Student: How does a small helical binder cover a surface where greasy side chains, such as phenylalanine and methionine, lie among charged arginines and glutamates? That is the problem posed by a site on the DUF2087 domain-containing protein from Gulosibacter.

The target sequence: MTHETDQVHEAVRRARMLFSLLATPKLRLALAARLSGNQTDATGASLPPLNWLDESGQVDAALARDTASALMSTISDRAILDASQVSEMPADAGERMELSQRIVSIVFDRFARSQTLSEPELNAGIAMFCRDFALIRRDAVDSGFLERSADGAQYALRESGHIGT

The starting minibinder: MSEILEAIFKILKEEKDPIRFYQILGKLLRAMAVAIRAGEVSEEEGERKLREALGNLSEEERERLVNFFRKRVIPFYR

Here is the predicted structure of the unmutated complex.
């Protein structure tokens, strides 16, 4: 696991923790009290350890900014383009199929002006974003998003009509 | 050309497993395109090194991938 992957993982963990606190009324009030400089929480709830907020209510602004940047990178096309290794594919089959189709869509939009790619070109293009290129190609074909020519030499998006014509 | 890029070229040239081959190739294409955009490698030198590293492919597949890199990958990173 790379250092950049670790930073994204930690950013996601921080965001999940924060929204979990906000969703619980007593913990939300405890958080508000700490941020306001109050050390006593009328609800009696205690906050879990937060590496971006100390006991005096001071926020680590640099860590907060870095967290926001890491989260932004996970939701942009740049995050997909910059991934040196895709972390784990989603366990949910529907989510996995959607991600596979999105990656294939980006590969065709950016790299397939002729609207077809050979298998080596498609493999290389997907592998620029994700280690599991064969799974992604198979998912896209199995779902009907991507069509393979009868001789297996060419791939195109089904919506393009280049192979099914 | 950086020592890191040269090391990746050497590894790719020797790789026999088709899955690992494309995984390494994907990383190389991306790193090379960035180096070319930065002016650290000329397009001609990058294409030449890539062609050499793809020596285990048929000439047709090799030229198809080199053309893919030249015509689609490099311009995307400009």
């Amino acid at each position: 696991m790379t250092h950049e992957t670790d930073q994204v993982h930690e950013a996601v963990r921080r965001a999940r923790m924060l929204f979990s606190l906000l969703a619980t009324p007593k913990l939300r009030l405890a958080l508000a009290a700490r941020l306001s400089g109050n050390q006593t929480d009328a609800t009696g709830a205690s906050l879990p350890p937060l590496n971006w907020l100390d006991e005096s209510g001071q926020v680590d602004a640099a860590l907060a900014r870095d967290t926001a940047s890491a989260l932004m990178s996970t939701i942009s096309d740049r995050a997909i383009l910059d991934a040196s290794q895709v972390s784990e594919m989603p366990a949910d089959a529907g989510e996995r199929m959607e991600l596979s189709q999105r990656i294939v869509s980006i590969v065709f939009d950016r790299f397939a002006r002729s609207q077809t790619l050979s298998e080596p070109e498609l493999n290389a293009g997907i592998a620029m974003f994700c280690r599991d290129f064969a799974l992604i190609r198979r998912d896209a074909v199995d779902s009907g998003f991507l069509e393979r020519s009868a001789d297996g030499a060419q791939y195109a998006l089904r919506e393009s009509g280049h192979i099914g014509t | 050309m950086s020592e890191i890029l040269e090391a990746i070229f050497k590894i790719l040239k020797e790789e026999k497993d088709p899955i690992r081959f494309y995984q390494i190739l994907g990383k190389l294409l991306r790193a090379m395109a960035v180096a070319i955009r930065a002016g650290e490698v000329s397009e001609e030198e990058g294409e030449r090194k890539l062609r050499e590293a793809l020596g285990n492919l048929s000439e047709e597949e090799r030229e198809r991938l080199v053309n893919f890199f030249r015509k689609r990958v490099i311009p995307f990173y400009r």

Tutor: It has to bury nonpolar surface while leaving polar groups a partner or access to water. All structures and outcomes here are computed, with no experimental confirmation. Each trial makes swaps in the reference, the best binder so far, and is compared with it.

Student: What does Val73Ile, in helix 4, do?

Tutor: The calculation favors it, and it enters the reference. Both side chains lie against target Phe111 and Met128, so the extra carbon may fill that nonpolar patch better. Binder Phe68 meanwhile loses touch with target Gly125.

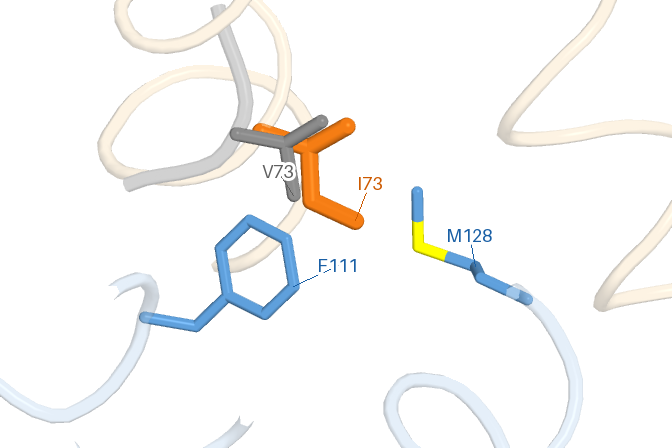
Val73Ile, with the old side chain gray, the new one orange, and target Phe111 and Met128 blue. Throughout, dashed lines are the polar contacts of just the one model drawn; the text goes by what most predictions agree on, which may be fewer bonds.

Student: And Arg72Phe, next door?

Tutor: It is disfavored, so arginine stays. Arg72 rests against target Phe111 and Arg113, despite sharing the latter's charge. Phenylalanine would remove that repulsion, yet the variant cannot be placed reliably on the target.

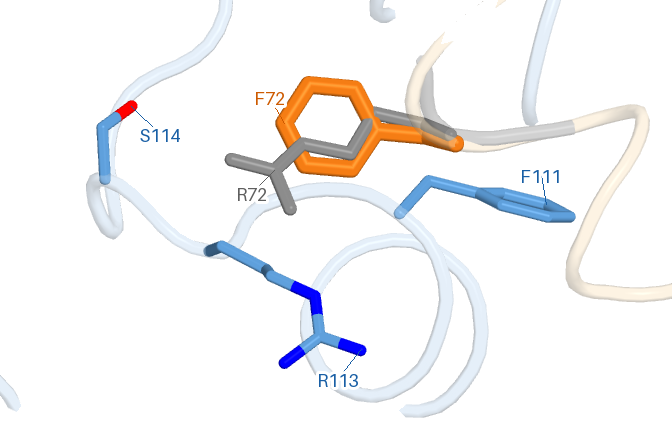
Arg72Phe laid onto the earlier pose, beside target Phe111, Arg113 and Ser114.

Student: How does Arg30Glu + Phe68Tyr fare?

Tutor: The pair is strongly disfavored and is dropped. Binder Arg30, in helix 2, hydrogen-bonds to the backbone of target Met128, while binder Phe68 meets target Phe111, Leu117 and Glu121. The variant's pose is uncertain. Reversing the charge or burying a hydroxyl could each be costly, and this trial cannot separate them.

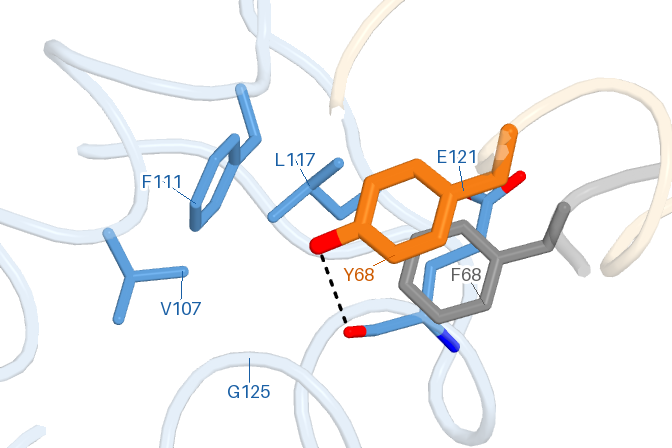
Phe68Tyr among target Phe111, Leu117, Glu121 and Gly125.

Student: What about Leu65Phe, in helix 4?

Tutor: This swap is favored and carried forward. Leucine touches target Pro120 and Glu121; the ring keeps both and also reaches Ala124, which may help in this setting.

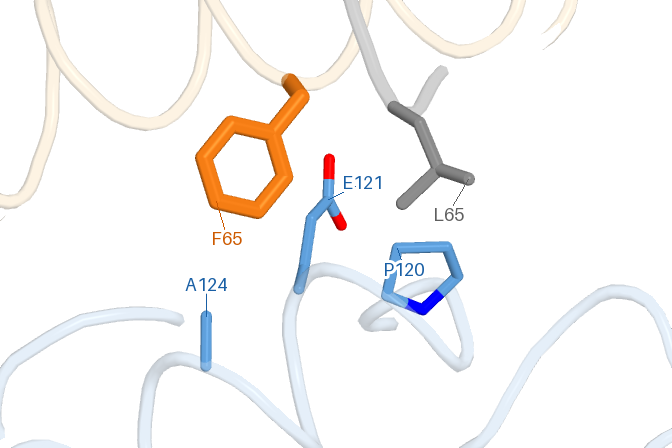
Leu65Phe with target Pro120, Glu121 and Ala124.

Student: And Tyr22Phe, in helix 2?

Tutor: The calculation disfavors it heavily, so tyrosine remains. It sits among target Pro120, Asn123, Ala124 and Phe133, and without its hydroxyl no dependable pose emerges. That suggests the polar tip matters, although the contacts show no hydrogen bond to explain why.

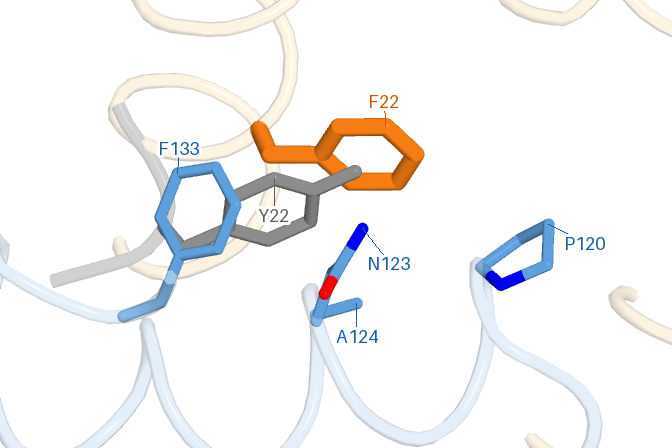
Tyr22Phe amid target Pro120, Asn123, Ala124 and Phe133.

Student: What comes of Val34Ile, further along that helix?

Tutor: The calculation is about indifferent, and the reference keeps valine. Neither side chain makes lasting contact with the target. Binder Arg30 gains a contact with target Asp82, to no evident benefit.

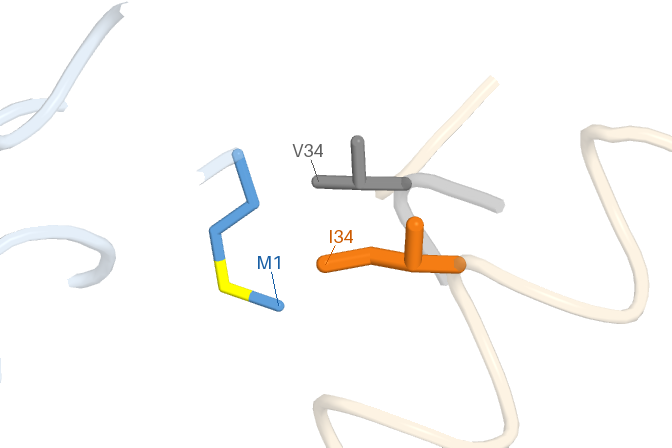
Val34Ile shown with target Met1.

Student: How about Arg64Gln + Arg72Trp, both in helix 4?

Tutor: Together they are strongly disfavored, and neither is kept. Binder Arg64 touches target Ser118 and forms a salt bridge with target Glu121, while binder Arg72 leans on target Phe111. Two positive charges disappear at once and the new pose is unreliable, so the blame cannot be assigned.

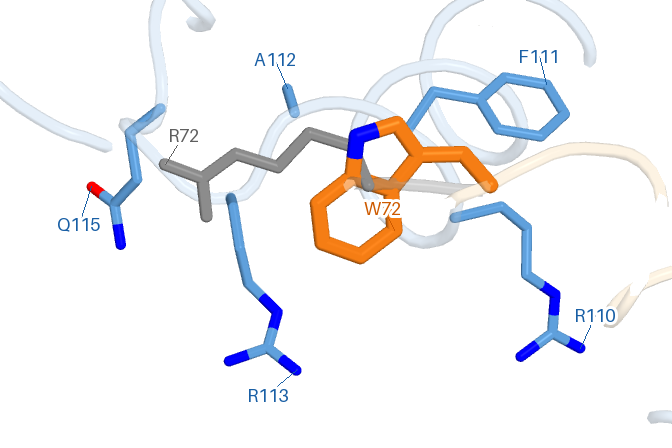
Arg72Trp near target Arg110, Phe111, Arg113 and Gln115.

Student: What does Ile19Leu do in helix 2?

Tutor: It is disfavored, leaving isoleucine in place. Both isomers touch target Phe133, so the contacts do not explain the difference.

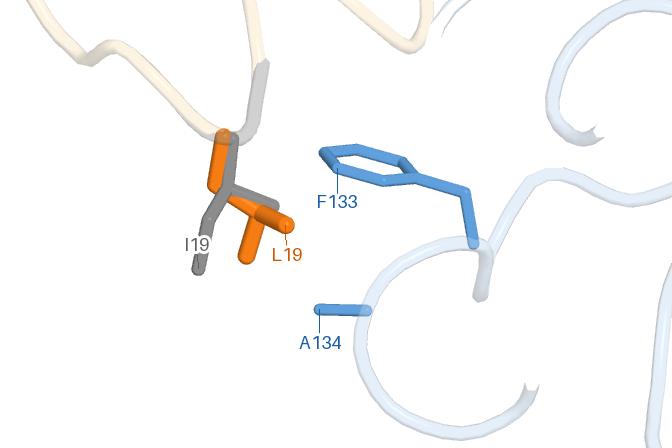
Ile19Leu by target Phe133 and Ala134, with the old binder laid onto the new pose.

Student: And Arg72Phe on the present reference?

Tutor: Here it is disfavored by a wide margin and discarded. Arginine still lies against target Phe111, and the variant again has no trustworthy placement. An aromatic neighbor is apparently not enough to make this position suit a ring.

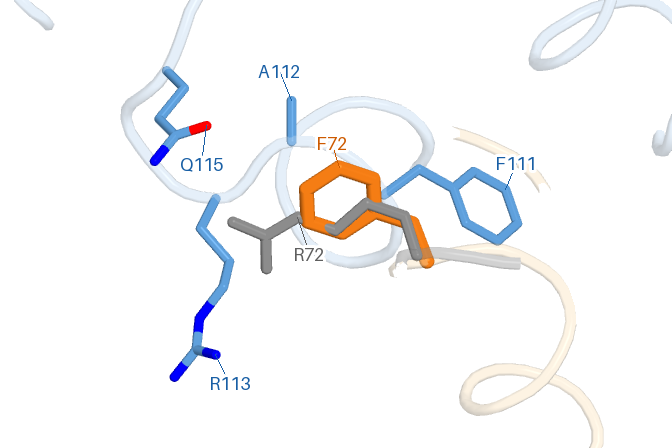
Arg72Phe laid onto the earlier pose, with target Phe111, Ala112, Arg113 and Gln115.

Student: What happens with Arg64Asn?

Tutor: The calculation disfavors it, and the reference stands. Arginine reaches target Ser118 and pairs with the charge of target Glu121, whereas the short, neutral asparagine only grazes that glutamate. Lost reach or lost charge may account for the cost.

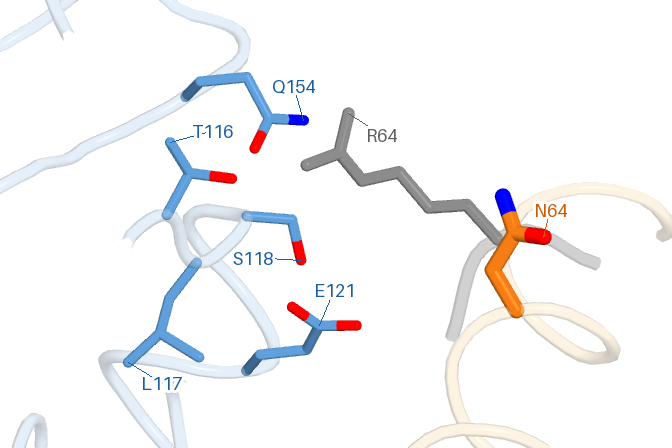
Arg64Asn with target Leu117, Ser118 and Glu121.

Student: And Gln23Leu, in helix 2?

Tutor: That is strongly disfavored, so glutamine stays. It hydrogen-bonds to both the backbone and side chain of target Arg131 and touches target Phe133. Leucine is similar in size but cannot make those bonds, plausibly the reason its pose is uncertain.

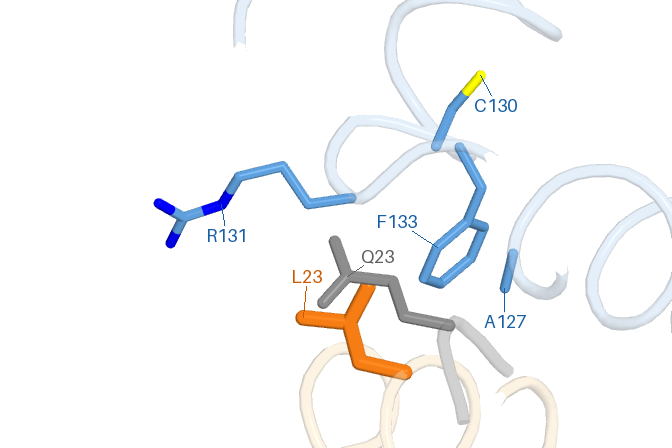
Gln23Leu near target Ala127, Cys130, Arg131 and Phe133.

Student: How does Glu40Arg, in a loop, turn out?

Tutor: It is favored and joins the reference. Glutamate has no steady partner on the target, whereas arginine touches target Ser73 and forms a salt bridge with target Asp77, a likely source of the gain. Other contacts shift too. Binder Tyr77 gains target Phe111, and binder Arg64 gains target Pro120 but loses its salt bridge. Binder Phe65 and Phe68 let go of target Glu121 and Leu117, respectively.

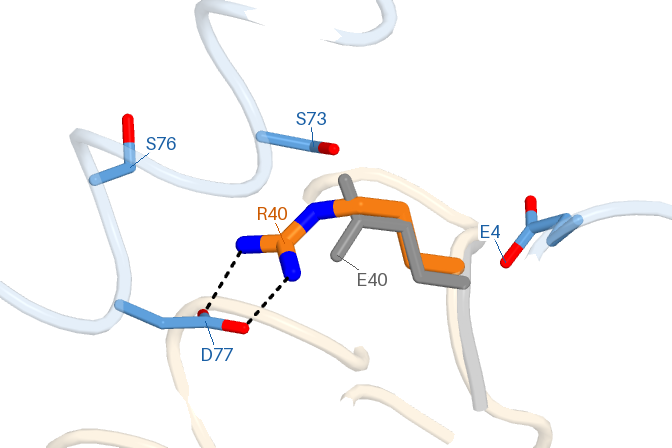
Glu40Arg near target Ser73 and Asp77, with the old binder laid onto the new pose.

Student: What of Lys27Leu + Arg72Phe?

Tutor: The calculation strongly disfavors the pair, and both are dropped. Binder Lys27, in helix 2, lies against target Gln85, and binder Arg72 now hydrogen-bonds to target Gln115 besides touching Phe111. The variant cannot be positioned with confidence. Since Arg72Phe is costly alone, this says little about Lys27Leu.

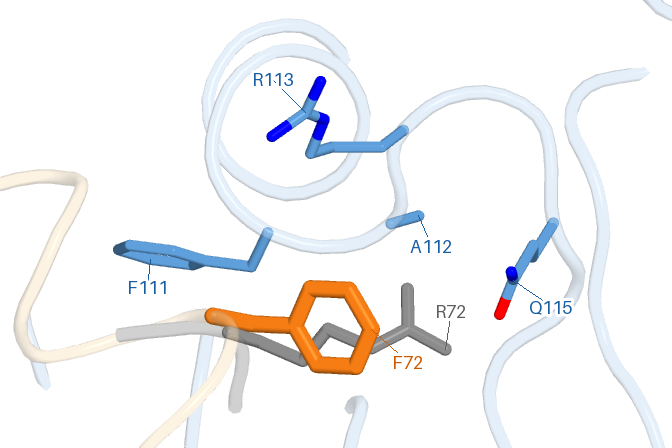
Arg72Phe superposed on the earlier pose, alongside target Phe111, Arg113 and Gln115.

Student: And Arg72Lys?

Tutor: It is heavily disfavored, so arginine remains. Lysine keeps the charge and the contact with target Phe111 but loses the hydrogen bond to target Gln115, and binder Ile4 parts from target Leu81. The position seems to need arginine's flat, branched group of hydrogen-bond donors.

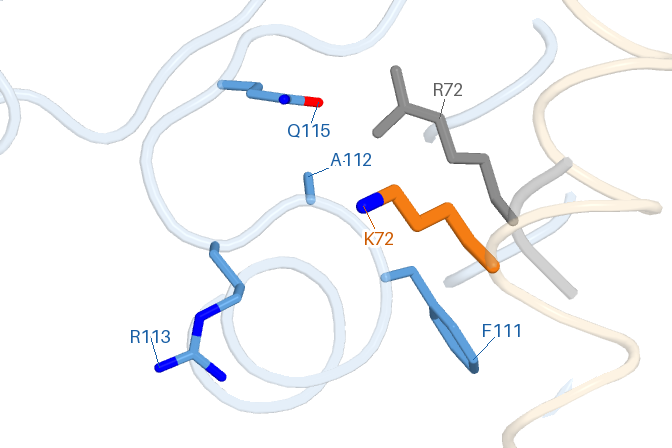
Arg72Lys with target Phe111, Ala112, Arg113 and Gln115.

Student: How does Arg20Lys + Arg64Ile fare?

Tutor: The pair is favored, and both enter the reference. Binder Arg20, in helix 2, sits near the like charge of target Arg131, while lysine has no steady contact. Binder Arg64 rests on target Pro120 and Glu121, whereas isoleucine only brushes them and Ser118. Binder Phe68 gains target Ala124; binder Ile19 and Gln23 lose target Phe133, and binder Ile4 loses target Leu81. Eased repulsion may contribute, but neither swap can be credited alone.

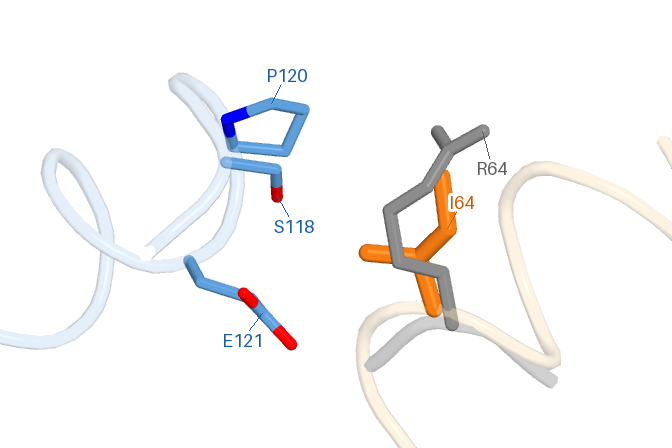
Arg64Ile by target Ser118, Pro120 and Glu121, with the old binder laid onto the new pose.

Student: What about Pro75Leu, in helix 4?

Tutor: It is strongly disfavored, and proline is kept. Proline only skims target Arg113, which hardly explains why the leucine variant lacks a reliable pose. Because proline tends to bend helices, it may shape how its neighbors meet the target.

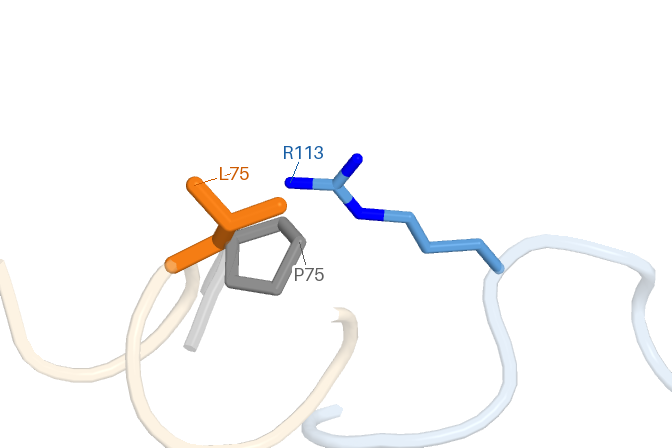
Pro75Leu beside target Arg113.

Student: And Phe65Leu?

Tutor: The calculation has no clear preference, so phenylalanine stays. Leucine keeps target Pro120 but loses Ala124. Binder Ile4 regains target Leu81, and binder Ile19 and Gln23 regain target Phe133. Against that, binder Arg30 stops leaning on target Met128, and binder Arg72 loses target Leu117 and a hydrogen bond to the backbone of target Thr116. These shifts may cancel, so the ring's earlier advantage seems to depend on context.

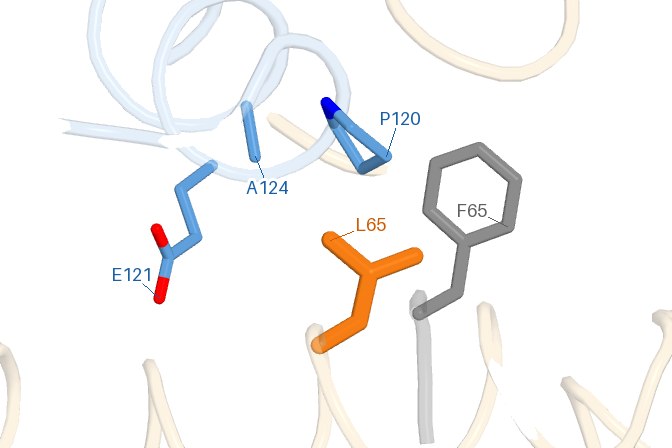
Phe65Leu with target Pro120, Glu121 and Ala124.

Student: Which design comes out best overall?

Tutor: The one carrying Arg20Lys + Glu40Arg + Arg64Ile + Leu65Phe + Val73Ile. The calculation strongly favors it over the start and predicts its interface with confidence.

Its sequence: MSEILEAIFKILKEEKDPIKFYQILGKLLRAMAVAIRAGRVSEEEGERKLREALGNLSEEEREIFVNFFRKRIIPFYR

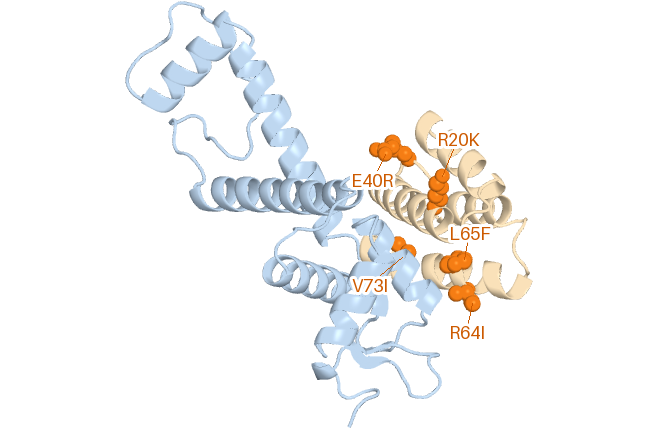
The whole final complex, with the target pale blue, the binder pale orange and side chains that differ from the start as orange spheres.

Student: So what does this target want from a binder?

Tutor: The predictions favor a largely nonpolar face on helices 2 and 4. Binder Leu29, Phe68, Ile73, Phe76 and Tyr77 together cover target Phe111 and Met128, with isoleucine preferred to valine at 73. Binder Tyr22 and Phe65 cover target Pro120 and Ala124; position 22 wants its hydroxyl, while 65 can accept leucine.

Around that face they favor hydrogen bonds: binder Gln23 to the backbone of target Arg131, binder Arg30 to target Ser84 and the Met128 backbone, and binder Arg72 to target Gln115 and the backbones of Phe111, Ala112 and Thr116. Arginine is also preferred to glutamate at binder position 40, although its salt bridge is not among the final design's contacts.

They argue against a ring or lysine at binder position 72, leucine at 19, 23 or 75, asparagine at 64, and Arg30Glu + Phe68Tyr as a pair. On this surface, even a conservative swap can carry a large predicted cost.